Biochemist: The target is a DUF3515 domain-containing protein from Micrococcaceae, possibly just one domain of it: MTDSAFRTRSARQRLGALSGAGALLALTACAPVASVEPGPQAQDPACADVMLTLPEEIGDYSQRPTTSQATSVWGDPSAVVLRCGVEPIGPTEHPCVAPAGVDWVWIDHQDHVQLISYGREPSVEVLLDGDQLSEDTTMNAQFALSEPVSRIEQTRQCTDLLDSGQPDEG

The starting design is a 67-residue minibinder: DYKKRTAKLFLATKKFQIENLLKNGEEKKALAAWRQLYKHYSGYLKDDEEFISFEKFLKENYPIFNQ

Backbone model:
């Protein structure tokens, strides 16, 4: 009658001193800091509320650090660039969009779209890289930014531009 | 063709805006939004299937767009 040994011998445990060899390099690629010129009114307290409510992501584009106050960038290379505290835009013939309740003046440039919030002071500028953004991501940017930008009171609406000074009669 | 691409981005944005305005019963605002789309981008979108279909949808379902 032989009883089983209850002790497991680890006599073959080999303590190898593997100094500095087995590091799994989980490369956390920090997104590079984006150089952005601040708006002339970046220090306006209303911009603080906007900046504090910005999303960490717009579609697949992650927010990355910037060099300046009241600015934000999503994507690398930059796909969406926001500046809070830009000069309010006056009467304009540029078209306006409001897919999610913020009036944006839409200015088409050679390599990007410029959105300037209308009727809000300070104003918010958003640049959309037309080469990187799809139709869906362009709409997602406007949706994701509507709540933050709405923290600034609107006192004029884009419909005022379309009416060409014709009041409601009624 | 960067202008066609940005025209498509504007179309997507404006289509969504117009559809929401119509859902909320704001047909005058929807028409004004449509007129901006047409004025600024119809030249780039004349052969675009989504634009053509959207114009047809508006005119068939909302008489105000036949003005």
């Amino acid at each position: 009658m032989t009883d089983s040994a209850f002790r497991t011998r680890s006599a073959r445990q080999r303590l190898g001193a593997l100094s500095g060899a087995g590091a799994l390099l989980a490369l956390t690629a920090c997104a590079p800091v984006a150089s952005v010129e601040p708006g002339p009114q970046a220090q306006d307290p209303a911009c603080a509320d906007v900046m504090l409510t910005l999303p960490e992501e717009i579609g697949d584009y992650s927010q990355r650090p910037t060099t300046s106050q009241a600015t934000s960038v999503w994507g690398d290379p930059s796909a969406v660039v926001l500046r809070c505290g830009v000069e309010p835009i006056g009467p304009t013939e540029h078209p306006c969009v409001a897919p999610a309740g913020v009036d944006w003046v839409w200015i088409d440039h050679q390599d990007h779209v410029q959105l300037i919030s209308y009727g809000r002071e300070p104003s918010v500028e958003v640049l959309l890289d037309g080469d990187q953004l799809s139709e869906d991501t362009t709409m997602n940017a406007q949706f994701a930014l509507s709540e933050p930008v709405s923290r600034i009171e609107q006192t004029r609406q884009c419909t005022d531009l379309l009416d060409s000074g014709q009041p409601d009669e009624g | 063709d960067y202008k066609k691409r940005t025209a498509k981005l504007f179309l997507a944005t404006k289509k969504f805006q117009i559809e929401n305005l119509l859902k909320n019963g704001e047909e005058k605002k929807a028409l004004a939004a449509w007129r901006q789309l047409y004025k600024h981008y119809s030249g780039y979108l004349k052969d675009d299937e989504e634009f053509i279909s959207f114009e047809k949808f508006l005119k068939e379902n909302y008489p105000i767009f036949n003005q």

Where do they meet?

Structural biologist: Binder helix 1, helped by helix 2, lies across the target's Pro95–Pro99 loop, strand residues Trp106 and Asp108, and a helix bearing Glu135 and Met139. Residues we mention above 90 are the target's; the others are the binder's. All structures and binding effects here are computed, not measured. Each variant is compared with the template, the best design so far.

Biochemist: What does Q17E do?

Structural biologist: It is predicted to bind better and becomes the template. Like glutamine, Glu17 rests against Val97 and Ala98 and hydrogen-bonds to the Ala98 backbone, so the contacts don't explain the gain.

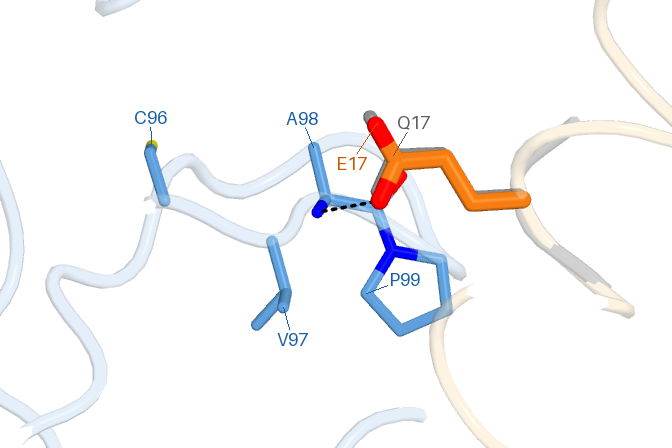
Q17E beside Val97 and Ala98, with the old side chain gray, the new one orange and target residues blue. Here and below, any dashes link polar atoms that lie close in one sampled model; the text counts only contacts that most of the models share.

Biochemist: And R5K with K14A?

Structural biologist: The prediction is about level, so the template stays. On helix 1, Lys5 keeps arginine's hydrogen bond to the Gly130 backbone but not to Leu133. Ala14 gives up Val97 and the Cys96 backbone bond, which appear dispensable here.

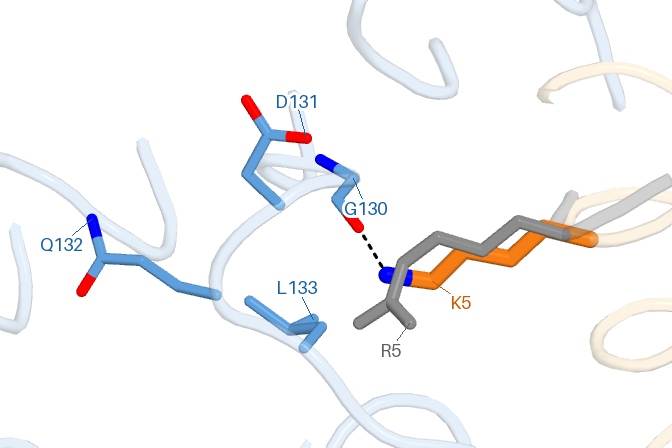
R5K near Gly130 and Leu133.

Biochemist: What about Y2H and A12I?

Structural biologist: Expected affinity hardly moves. Near the tip of helix 1, His2 trades tyrosine's backbone bond with His112 for hydrogen bonds to Asp108 and the His109 and Gln110 backbone. Ile12 adds Met139 to alanine's Glu135 contact. Neither is kept.

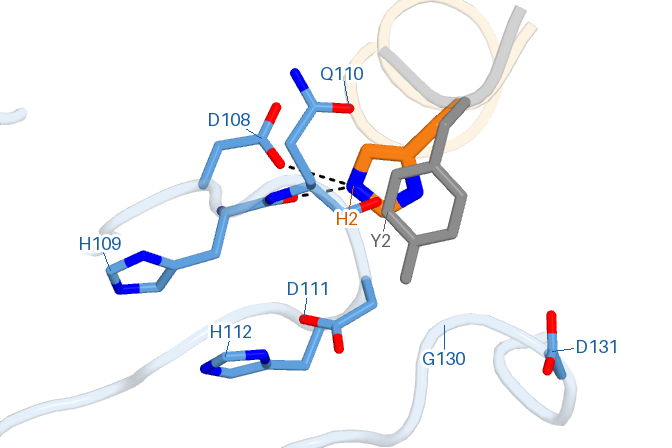
Y2H among Asp108, His109, Gln110 and His112.

Biochemist: How do T6N and F16V fare?

Structural biologist: They come out ahead in the prediction, and both enter the template. Asn6 retains threonine's contacts with Asp108 and Val113, and its amide adds a hydrogen bond to the His109 backbone. The smaller Val16 still covers Pro99, Met139 and Phe143. Nearby, Asn20 gains a bond to the Pro99 backbone, while Tyr2 loses some contacts. Either replacement could be responsible.

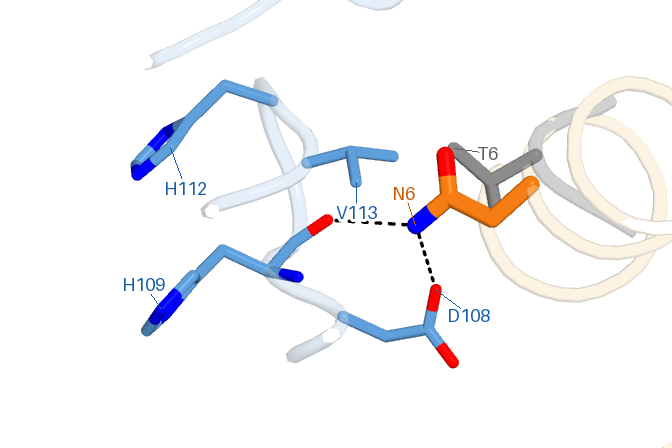
T6N beside Asp108, His109 and Val113.

Biochemist: Suppose we make A12R and V16K?

Structural biologist: Predicted binding is much the same, and the template stands. Arg12 forms salt bridges with Glu135 and Asp136, but Lys16 and Thr13 lose Pro99, and Thr13 also leaves Trp106. Better charge pairing may be offset by poorer packing.

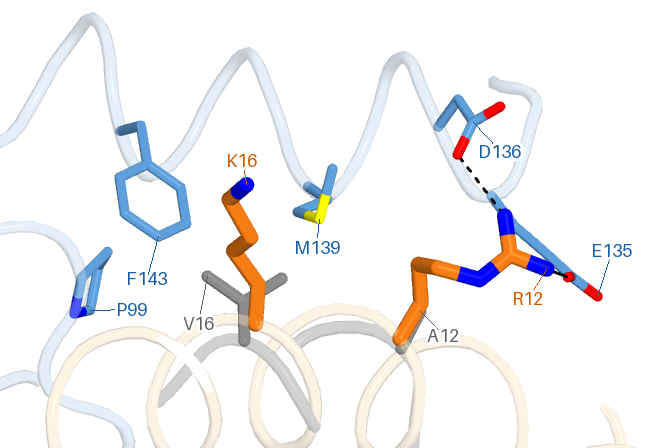
A12R and V16K near Pro99, Glu135, Asp136 and Met139.

Biochemist: What of Y2E with Q36V?

Structural biologist: That variant is predicted to bind far worse, with no reliable pose. In the template, Tyr2 leans on His109 and Gln110, while Gln36 on helix 2 touches Pro95 and Leu162 and bonds to the Cys96 backbone. Valine's side chain cannot make that bond, and Glu2 might be repelled by nearby aspartates.

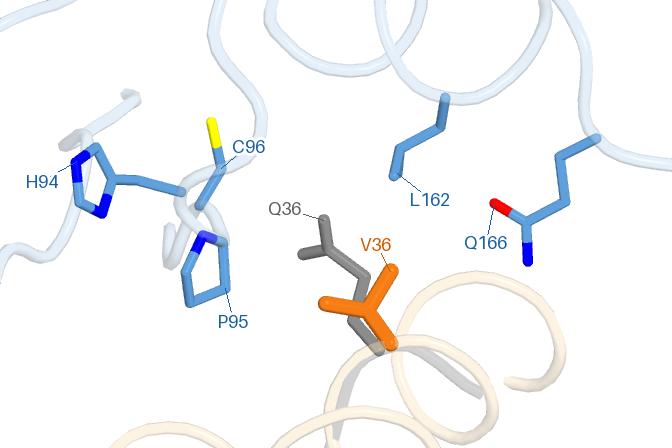
Q36V laid onto the template's pose, near Pro95, Cys96 and Leu162.

Biochemist: And F10Y?

Structural biologist: It ties in the prediction and isn't adopted. The ring still sits against Pro95, Val97 and Trp106. Tyrosine adds a hydrogen bond to the Cys96 backbone, perhaps only repaying the cost of taking its hydroxyl out of water.

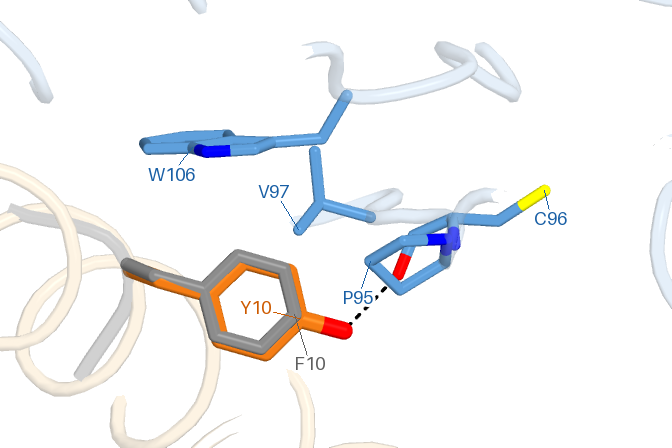
F10Y against Pro95, Cys96, Val97 and Trp106.

Biochemist: What happens with R35H?

Structural biologist: Expected affinity is essentially unchanged, so arginine stays. From helix 2 it only grazes Pro167 and Asp168, and histidine makes no lasting contact, so there was probably little to lose.

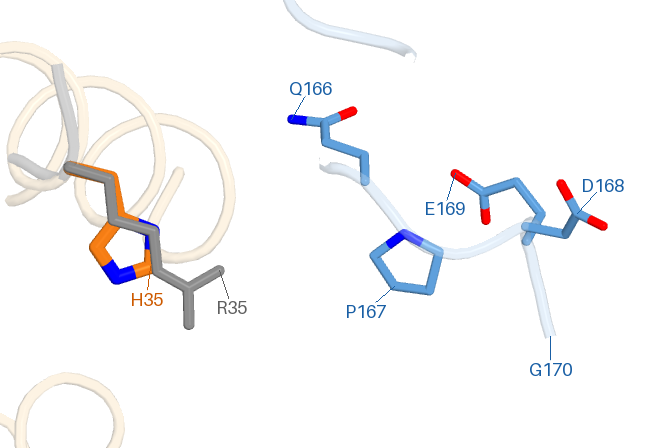
R35H near Pro167 and Asp168.

Biochemist: And K14F with R35K?

Structural biologist: They fall far behind in the prediction. Phe14 lies against Val97 without lysine's bond to Cys96, and Val16 and Asn20 lose Pro99. Lys35 makes no steady contact. Since Ala14 and His35 were tolerated, I suspect the ring's bulk, though this pair doesn't isolate it.

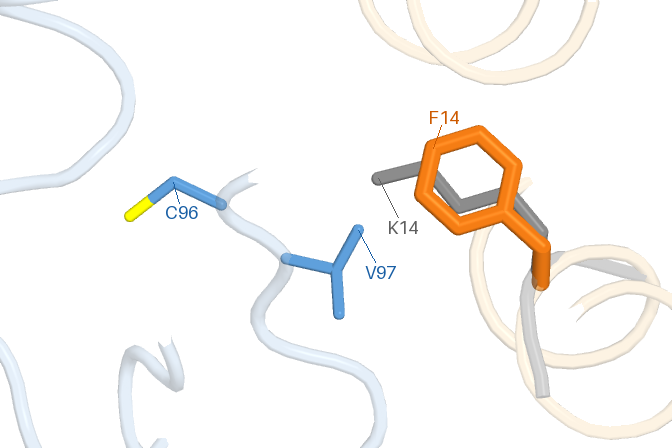
K14F beside Cys96 and Val97.

Biochemist: How about Q36W?

Structural biologist: It is expected to reduce affinity sharply. Tryptophan keeps Pro95 but loses Leu162 and the Cys96 backbone bond, while His40 and Tyr41 lose packing on Pro95 and Asp108, respectively. Glutamine's slim, polar side chain seems to help seat helix 2.

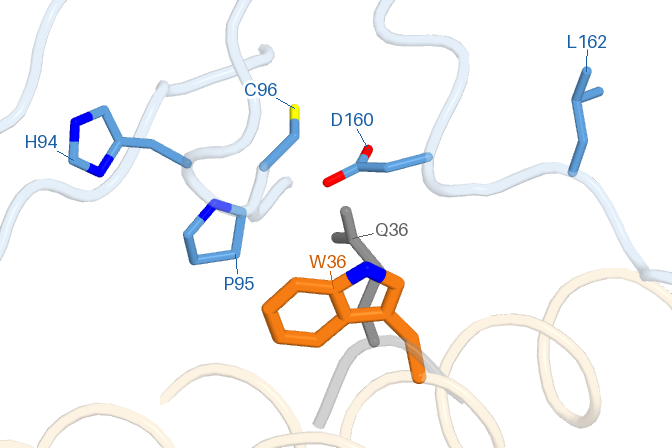
Q36W near Pro95, Cys96 and Leu162.

Biochemist: What does A12N give?

Structural biologist: A variant predicted to bind worse. Asn12 touches Glu135 as alanine does, but Arg5, Asn6 and Tyr41 each lose a packing contact. Size is an unlikely cause, since isoleucine and arginine were tolerated in pairs; asparagine's weaker preference for helices may be the reason.

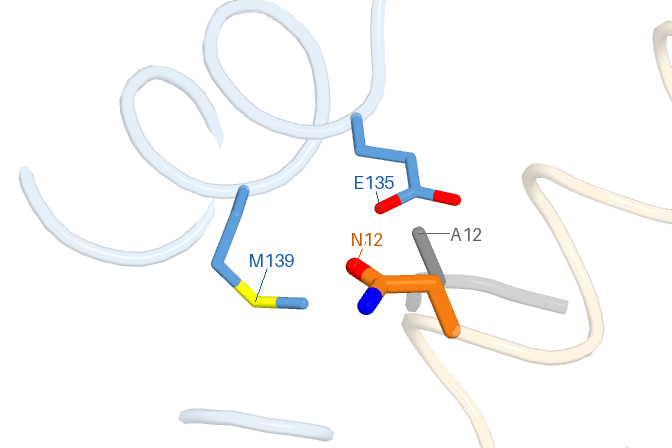
A12N near Glu135 and Met139.

Biochemist: And F10L plus K14M?

Structural biologist: Predicted binding is much worse. Leu10 keeps Pro95 and Trp106 but misses Val97, while Met14 touches Val97 and forfeits the Cys96 bond. The lost ring or another large hydrophobic residue at 14 could be the cause.

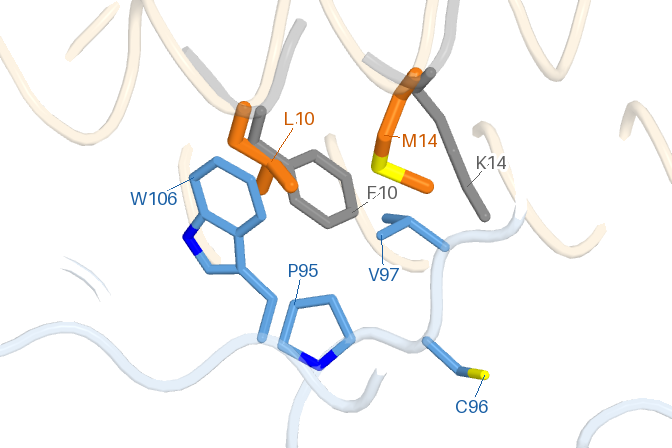
F10L and K14M around Pro95, Cys96, Val97 and Trp106.

Biochemist: What about K8R and R35E?

Structural biologist: They come out about even in the prediction and aren't kept. On helix 1, Arg8 preserves lysine's salt bridge with Glu135 and adds some packing. Glu35 finds no steady partner, again suggesting that this position is peripheral.

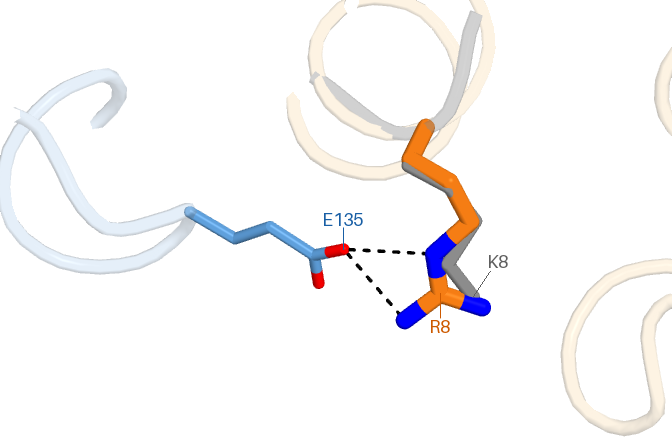
K8R beside Glu135.

Biochemist: And L31Y?

Structural biologist: Predicted affinity holds steady, and so does the template. Neither residue at this helix 2 position has a lasting contact with the target.

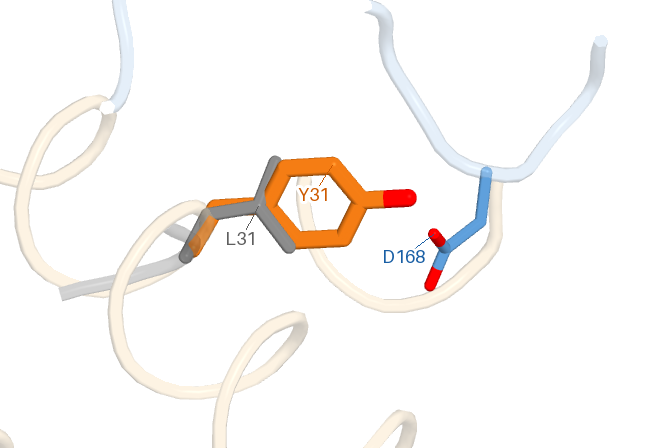
L31Y with the target's Asp168.

Biochemist: How do F10W and Y41L do?

Structural biologist: They are expected to reduce affinity greatly, and no convincing pose emerges. The template's Tyr41, on helix 2, hydrogen-bonds to Trp106 and Asp108, which leucine's side chain cannot do. Tryptophan may also overfill Phe10's place among Pro95, Val97 and Trp106.

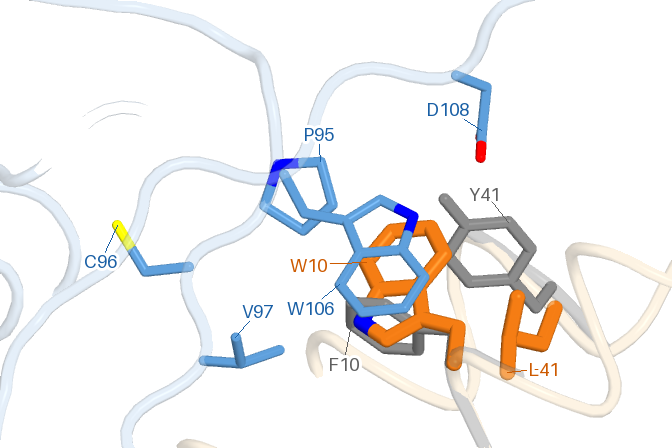
F10W and Y41L laid onto the template's pose, near Pro95, Trp106 and Asp108.

Biochemist: What about R5E?

Structural biologist: It comes out far behind in the prediction, without a trustworthy pose. The template's Arg5 touches Gly130, bonds to the Gln110 backbone and forms a salt bridge with Asp131. Glutamate probably turns that attraction into repulsion, consistent with lysine being tolerated.

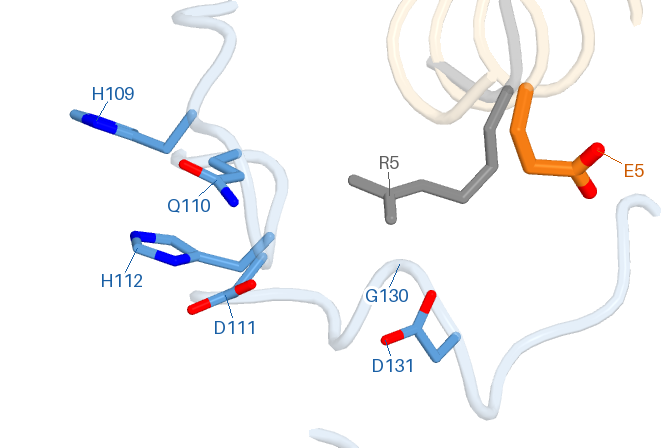
R5E laid onto the template's pose, near Gln110, Gly130 and Asp131.

Biochemist: And L9W with T13A?

Structural biologist: This pair is predicted to bind better and becomes the template. In the middle of helix 1, Trp9 keeps leucine's contacts with Trp106, Glu135 and Thr138 and also reaches Val113, Gly130 and Leu133. Ala13 retains Val97 and Pro99 but gives up Trp106, Met139 and a hydrogen bond to Gln142. Plausibly the broad ring fills the site while alanine, one turn away, makes room, but neither is tested alone.

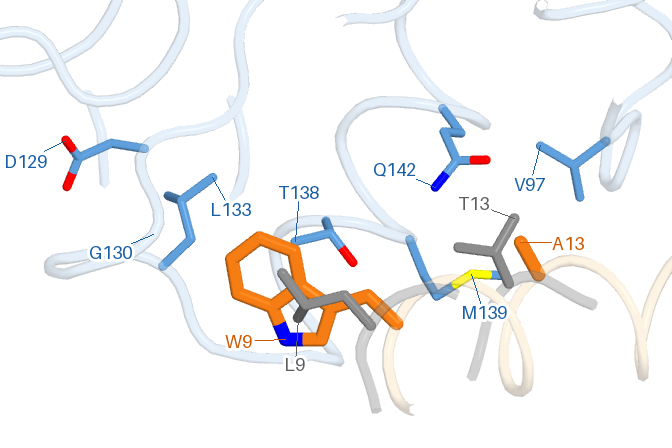
L9W and T13A near Val97, Gly130, Leu133, Thr138 and Gln142.

Biochemist: What do N6L and F10W do?

Structural biologist: They are predicted to bind far worse, and the pose is uncertain. Leucine cannot reproduce Asn6's side-chain hydrogen bonding beside Asp108 and His109. Trp10 may crowd the Pro95–Val97 stretch, though it never appears without a second replacement.

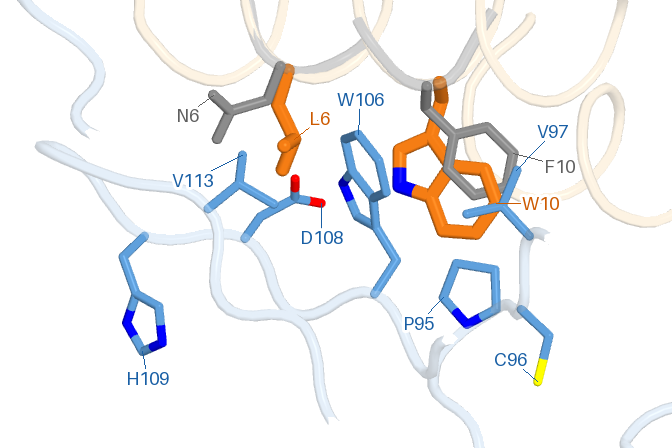
N6L and F10W laid onto the template's pose, near Pro95, Val97, Asp108 and His109.

Biochemist: Which design is best overall?

Structural biologist: The one carrying Q17E, T6N, F16V, L9W and T13A, predicted to bind far better than the start, with a confidently modelled interface: DYKKRNAKWFLAAKKVEIENLLKNGEEKKALAAWRQLYKHYSGYLKDDEEFISFEKFLKENYPIFNQ

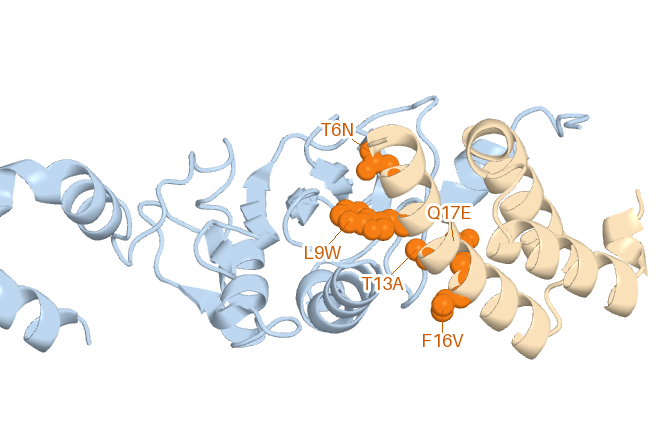
The whole final complex, with the target pale blue, the binder pale orange and side chains that differ from the start as orange spheres.

Biochemist: So what does this target want from a binder?

Structural biologist: The predictions favor a hydrophobic stripe on helix 1: tryptophan at 9 paired with alanine at 13, phenylalanine or tyrosine at 10 against Pro95 and Trp106, and valine sufficing at 16. Around it they favor polar partners: a positive residue at 5 near Asp131, asparagine at 6 and tyrosine at 41 for Asp108, and glutamate at 17 and glutamine at 36 for the loop's backbone. Positions 31 and 35 seem permissive, and extra hydrogen bonds or salt bridges don't automatically help.

They disfavor glutamate at 5, asparagine at 12 and tryptophan at 36. Less certainly, since the evidence comes from pairs, they argue against glutamate at 2, leucine or tryptophan at 10, large hydrophobic residues at 14, and greasy substitutes for the hydrogen-bonding residues at 6, 36 and 41.